The target is a NERD domain-containing protein from a Flavobacteriales bacterium.

Target sequence: MLTAPDIAWHMRLFAQHLGHQWITPNVAYYAWESDLLTVTREGFVCEVEIKVSRNDLRNDLLKPKHSQGMLLNGAFQEKPEGVRPTSSEARELDRHARGEVTCRRPNYFCFAMPCDVYRKPQPMPLPPYAGVYTVDDEGRVFEEKRPIQLHGARITTDDLLDLARRIHHRYWNELRRNGRG

Starting minibinder sequence: SSEEDLEFLDKLAKNFIKFLKKIRERGIPDDEIARVAELLMQHLEALAGNDVGLLKALLEVLENSGYPKESKAGKVIQRSIKRVKQRIKENS

This is the structural model for those sequences.
């Protein structure tokens, strides 16, 4: 029985074999946490969301990222009641309204799940842009559906510095916990 | 199950329409909103499938959307309405 950590491990190895760079698990880079974020050699960002059941997947589809942030920009997402935009999000909204393209979302989005979750007679209606990877009990990864490219903007040097800062803070947080744990 | 499916589709469709109106209010260009709307309508239509109950629930939300019909995004919604009506006819 494949667990979410098992799928995550196999997807990280798969991304490595594809030559993706900056392979980052569990990062809050956009206005949401990504289970896996990778960057292709061409500078395109790929996000992978890991699900282990169809109920888990159906509930996930209600998240604003799948219909709002993923299609336009995380700064436009509906926020929980009482939560206001950060100053960064407000600047992003203003830039977008002026016609400045800022792509605070991945170029590609995919779900990853066990083969037996996806491969059933009843169809699984997913967002039309989303790709699908499946993983078998031996860790083999299959591309069941190719993702649609959400936008063509390549990650910039400034974006990579922001990602690197988030990775840096997480690294130090892990050292702090483990160093006193 | 059909009750849960109706509630899920209704909630999702209303969230999608609300979002389209919000980004219009925020000044997003109409052609960009239309591109977003195309993907959202495709998803809703796939969720409804050939189930007449789901299709009728979707139709009600789309017909009551209030999105400006003369806009490019509004025309996307109108085309979705036509497809849903045809599918209801074909499955009734």

All structures and binding outcomes here come from computation rather than measurement.

## Lys11Met

Lys11, in the binder's first helix, only grazes the target's Leu62. Does the Lys11Met variant show higher predicted affinity than the starting design?

No, lower. Met11 does settle against target Leu62, a reasonable pairing of nonpolar side chains, so the contacts do not explain the loss. The starting design remains the current lead.

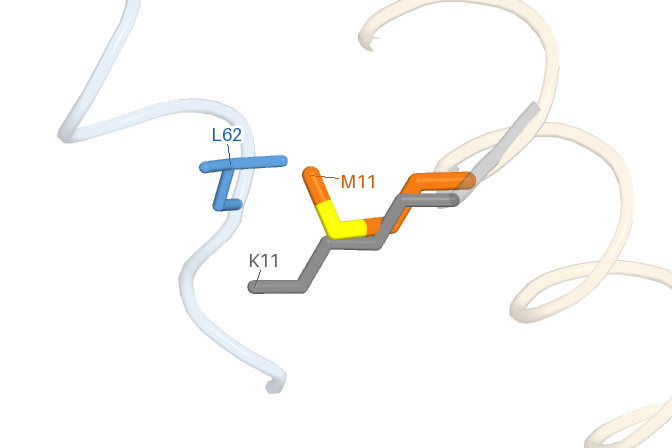
Lys11Met beside target Leu62, with the old side chain in gray, the new one in orange and the target in blue. These views use one predicted model apiece and draw its polar contacts as dashes; some don't hold up in repeat predictions, and the text doesn't count them.

## Arg26Leu

Further along the binder's first helix, Arg26 brushes the target's loop residue Phe76. Does Arg26Leu damage the interface?

Yes, binding is predicted to suffer. Leu26 rests against target Phe76, binder Phe19 gains contact with target Ser67, and binder Arg35 is no longer close to the like-charged target Arg105. These changes look helpful and leave the result unexplained. The edit is dropped.

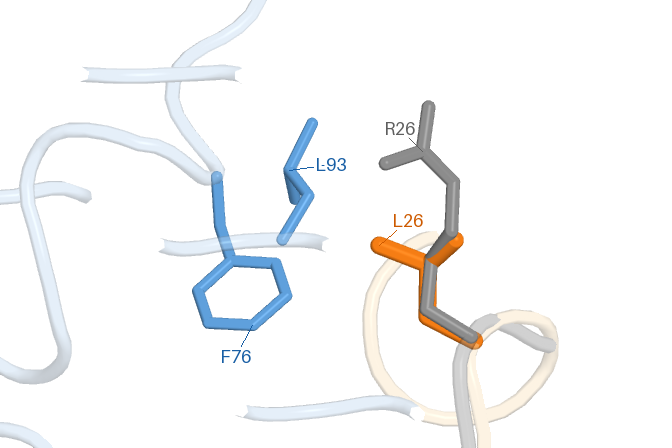
Arg26Leu with target Phe76 and Leu93.

## Arg35Ile

Arg35, in the binder's second helix, lies near the target's Arg105, putting two positive charges together. Is Arg35Ile expected to enhance affinity, reduce it or leave it alone?

Reduce it, and by a large margin. The binder can no longer be placed reliably on the target, so there are no new contacts to interpret. Removing an apparent repulsion need not help, and Arg35 stays.

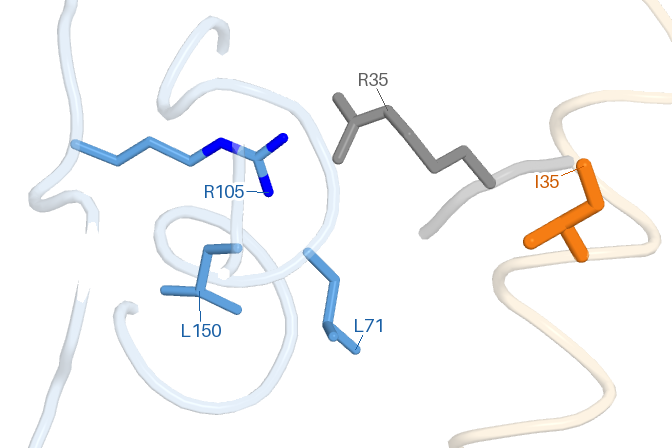
Arg35Ile with target Leu71, Arg105 and Leu150.

## Leu39Met

Leu39, in the binder's second helix, lies against the target's Leu71 and Pro128. After Leu39Met, does predicted binding go down?

No, it goes up instead. Met39 keeps both partners, while binder Phe19 loses touch with target Leu72. Methionine is longer and more flexible than leucine, so it may fit better between the target's helix and its proline-rich loop. This variant becomes the current lead.

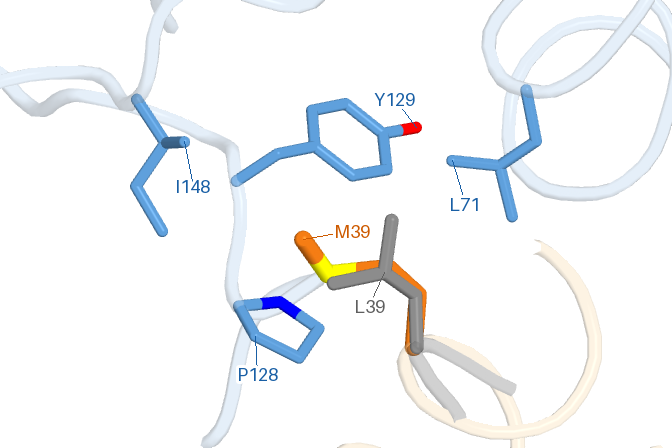
Leu39Met with target Leu71, Pro128, Tyr129 and Ile148.

## Ile23Val

Ile23, in the binder's first helix, contacts the target's Leu72. Is the Ile23Val variant a weaker or stronger partner than the current lead?

Apparently neither, by prediction. Val23 still reaches target Leu72, which binder Phe19 and Val36 now also touch. Binder Ala46 meets target Pro125, while binder Arg26 leaves target Phe76. Neighbors may be making up for the shorter side chain. The current lead keeps Ile23.

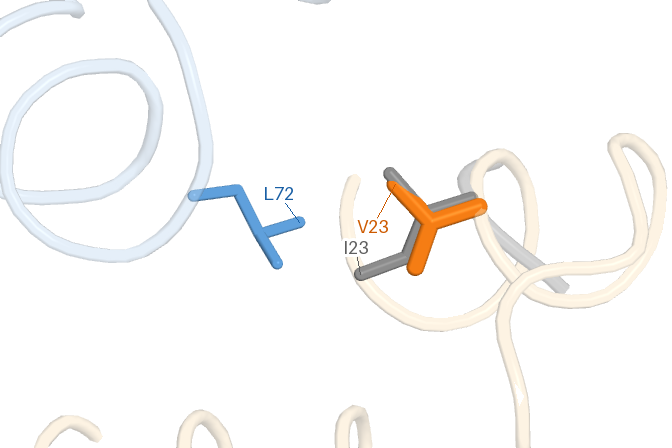
Ile23Val beside target Leu72.

## Gln42Glu

Gln42, in the binder's second helix, rests on the target's Pro128. Against the current lead, is Gln42Glu better, worse or a tie?

A predicted tie. Glu42 holds the same contact, and binder Phe19 regains target Leu72. Glutamate has nearly the shape of glutamine, which suggests that this contact is indifferent to the added charge. The edit is not carried forward.

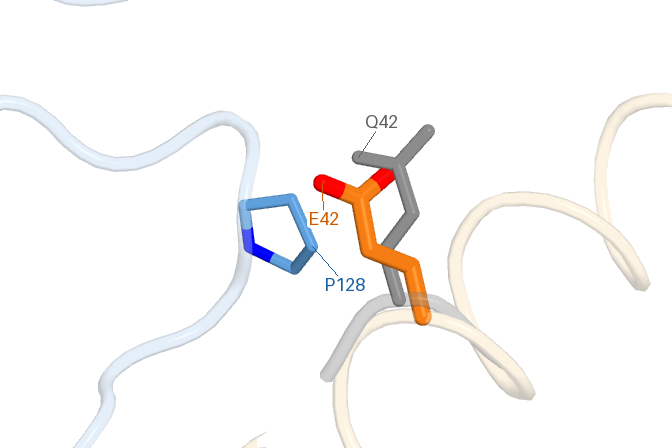
Gln42Glu beside target Pro128.

## His43Val

His43, in the binder's second helix, nestles against the target's loop at Leu126, Pro127 and Pro128. Does His43Val enhance computed affinity over the current lead?

No, it diminishes it greatly. Val43 only skims those residues and target Leu61. Elsewhere, binder Phe8 loses target Leu61, and binder Lys18 loses a salt bridge to target Glu78. Binder Leu12 picks up target Leu61, and binder Phe19 picks up target Ser67 and Leu72. Valine is probably too short to fill the space that the histidine ring occupies. His43 stays.

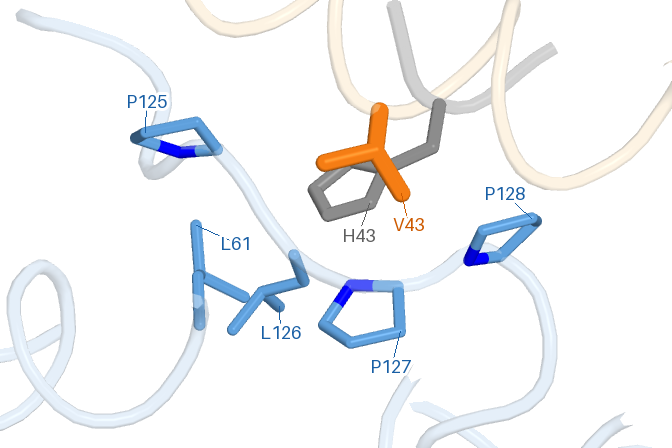
His43Val with target Leu61 and the loop from Pro125 to Pro128.

## Leu40His

Leu40, in the binder's second helix, sits against the target's Ser67 and Leu71. Would Leu40His harm the interface?

No, it is predicted to benefit binding. His40 trades those contacts for a hydrogen bond to the backbone of target Ser67. Leucine's side chain cannot make such a bond, so histidine may better satisfy a polar spot on this target helix. The edit joins Leu39Met in the current lead.

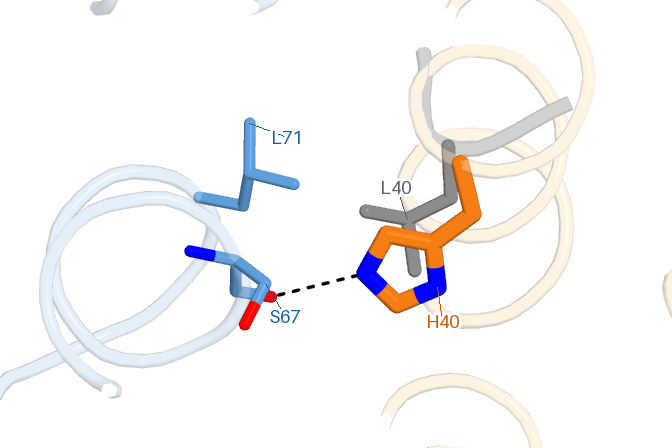
Leu40His with target Ser67 and Leu71.

## Asp5Ile

Asp5, near the start of the binder's first helix, forms a salt bridge with the target's Arg58. Should Asp5Ile be classed as affinity-enhancing, affinity-reducing or affinity-neutral?

Affinity-neutral, as modelled. The salt bridge goes, and Ile5 makes only glancing contact with target Arg58. Charge pairs exposed to water often contribute little, which may be the case here. The current lead is unchanged.

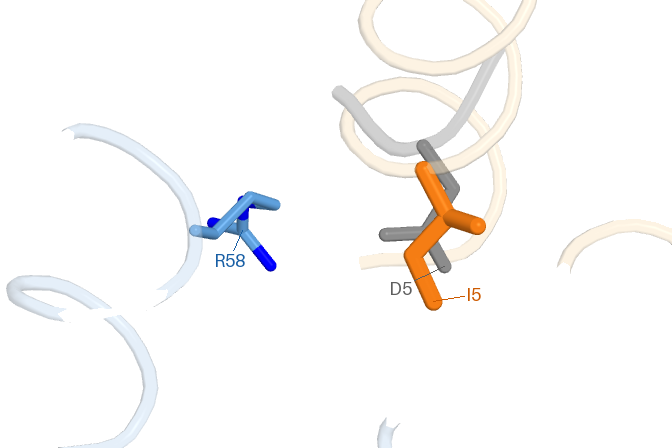
Asp5Ile beside target Arg58.

## Phe19Ala

In the current lead, Phe19 of the binder's first helix leans on the target's Gln68 and Phe76. Does predicted binding fall after Phe19Ala?

No, it rises. Ala19 sits against target Ser67 and Gln68, and contacts appear along the same binder helix. Binder Leu12 meets target Leu61, binder Asn15 hydrogen-bonds to the backbone of target Leu62, and binder Lys22 forms a salt bridge with target Glu78. A plausible reading is that the bulky ring props the helix away, whereas alanine lets it settle. The edit is added to the current lead.

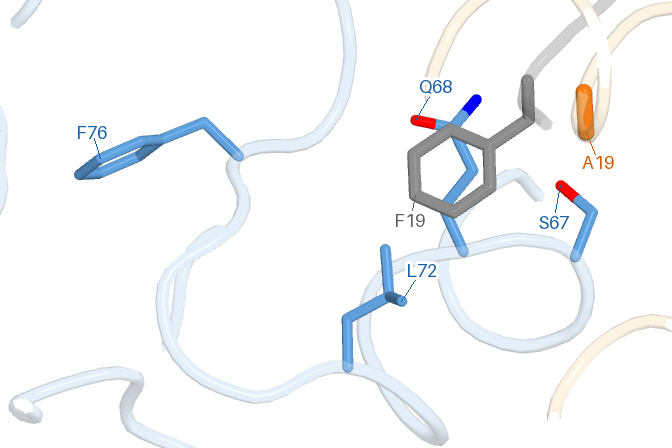
Phe19Ala with target Ser67, Gln68, Leu72 and Phe76.

## Leu12Ile

Leu12, in the binder's first helix, now touches the target's Leu61 and Leu62. Does Leu12Ile make the binder a stronger or a weaker partner?

Neither, the prediction suggests. Ile12 touches the same target leucines. It matches leucine in size and nonpolar character, and the patch seems to tolerate the different branching. The current lead keeps Leu12.

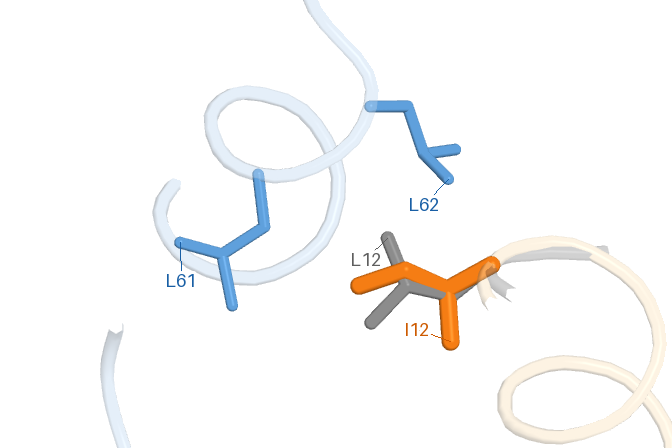
Leu12Ile with target Leu61 and Leu62.

## Leu12Lys

Leu12Lys puts a positive charge where the binder's leucine meets the target's Leu61 and Leu62. Would you call this variant better, worse or tied?

Worse, in predicted binding. Lys12 still touches both leucines and adds a hydrogen bond to the backbone of target Leu61. However, binder Asn15 loses its bond to target Leu62, binder Ala19 leaves target Gln68, and binder Met39 leaves target Pro128. Burying a charge on this oily patch is probably costly and may disturb how the binder sits. The edit is dropped.

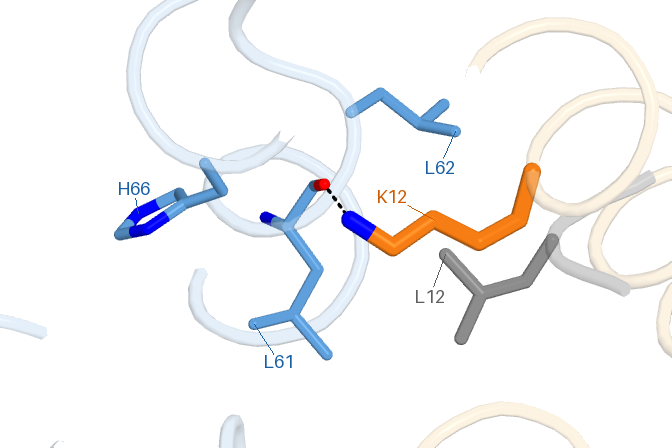
Leu12Lys with target Leu61, Leu62 and His66.

## Asp5Thr

The binder's Asp5 still pairs with the target's Arg58 in the current lead. Does the Asp5Thr variant show enhanced affinity?

No, its predicted affinity is comparable. Thr5 has no lasting contact with the target. Together with the isoleucine result, this suggests that the salt bridge is dispensable. Asp5 stays, since the edit offers no gain.

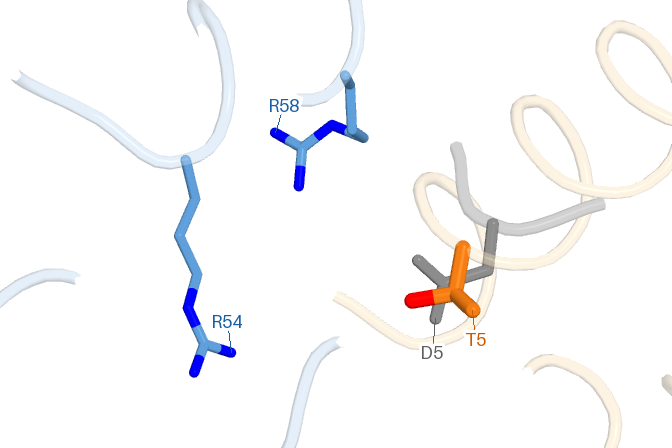
Asp5Thr with target Arg54 and Arg58.

## His43Trp

The binder's His43 now contacts the target's Leu61, Leu126, Pro127 and Pro128, and hydrogen-bonds to the backbone of target Pro125. Is His43Trp damaging to the interface?

Yes, binding is expected to suffer badly. Trp43 touches the same side chains plus target His66, but lacks the hydrogen bond. Binder Ala19 and His40 no longer nestle against target Ser67, and binder Leu12 loses target Leu61, although binder Glu4 gains target Arg58. The larger ring may wedge the partners apart. With valine also far worse, the site appears to need histidine's particular size and polarity, and His43 stays.

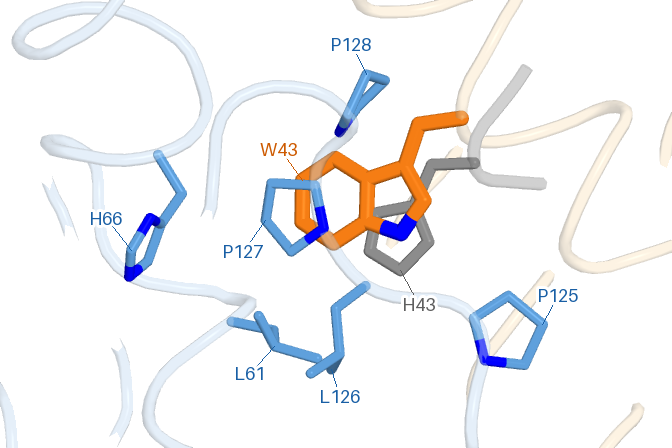
His43Trp with target Leu61, His66 and the loop from Pro125 to Pro128.

## Val36Ala

Val36, in the binder's second helix, contacts the target's Leu71 and Leu72. Is Val36Ala an enhancing, reducing or neutral edit?

Neutral for computed affinity. Ala36 keeps target Leu71 but no longer reaches Leu72. Other binder side chains may cover that leucine well enough to make the loss unimportant. The current lead retains Val36.

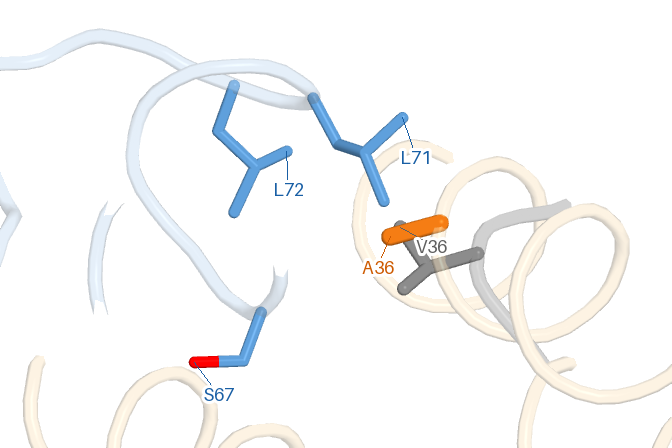
Val36Ala with target Ser67, Leu71 and Leu72.

## Phe16Leu

Phe16, in the binder's first helix, lies over the target's Ser67. After Phe16Leu, does modelled binding drop?

No, it stays level. Leu16 covers the same serine, so an aromatic ring seems unnecessary for this contact. The edit is not carried forward.

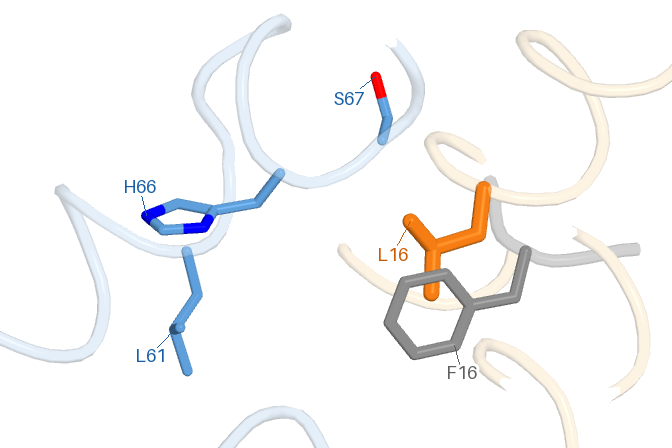
Phe16Leu with target Leu61, His66 and Ser67.

## Phe16His

Phe16His replaces the binder's nonpolar ring over the target's Ser67 with a smaller, polar one. Is this variant a weaker or stronger partner?

Apparently neither, as computed. His16 keeps the contact and adds a hydrogen bond to target Ser67, while binder His43 gains contact with target Pro125. Meanwhile, binder Leu12 loses target Leu61, and binder Met39 loses target Pro128. The gains and losses may cancel, and the current lead keeps Phe16.

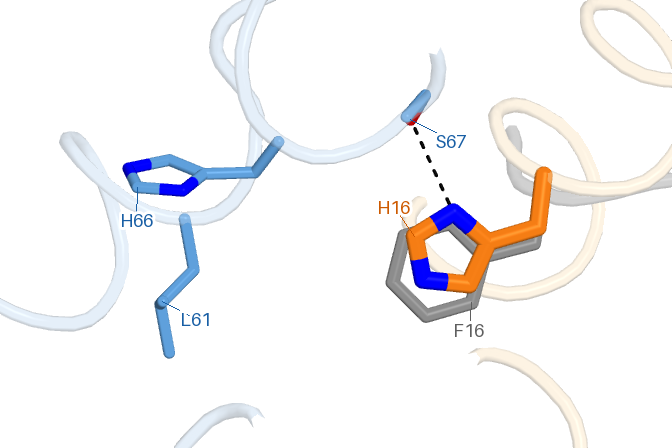
Phe16His with target Leu61, His66 and Ser67.

## What this target wants from a binder

The best design overall carries Phe19Ala, Leu39Met and Leu40His. Its predicted binding is far better than that of the starting design, and its interface is modelled with confidence.

Final sequence: SSEEDLEFLDKLAKNFIKALKKIRERGIPDDEIARVAEMHMQHLEALAGNDVGLLKALLEVLENSGYPKESKAGKVIQRSIKRVKQRIKENS

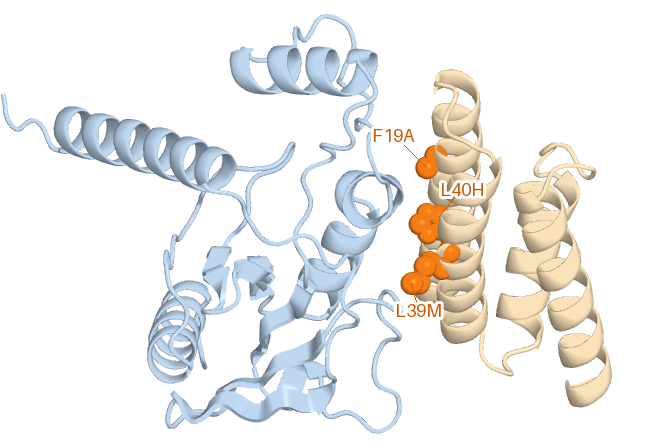
The final complex, with the target in pale blue, the binder in pale orange and the side chains changed by Phe19Ala, Leu39Met and Leu40His as orange spheres.

The predictions favor two binder helices covering the target's stretch from Arg58 to Glu78 and its loop from Pro125 to Pro128. On the binder's second helix, they favor histidine at 43 to fit that loop and bond to its backbone, a flexible methionine at 39 between target Leu71 and Pro128, and histidine at 40 to bond to the backbone of target Ser67. On the binder's first helix, they favor a small side chain at 19 and a nonpolar one, leucine or isoleucine, at 12 against target Leu61 and Leu62.

Binder positions 5, 16, 23, 36 and 42 tolerate the edits tried, each made singly. In the binder, the predictions argue against a much smaller or larger residue at 43, lysine at 12, and the nonpolar replacements tried for Lys11, Arg26 and especially Arg35. They do not reliably reward an extra contact or hydrogen bond, so judge each edit by what happens across the whole interface.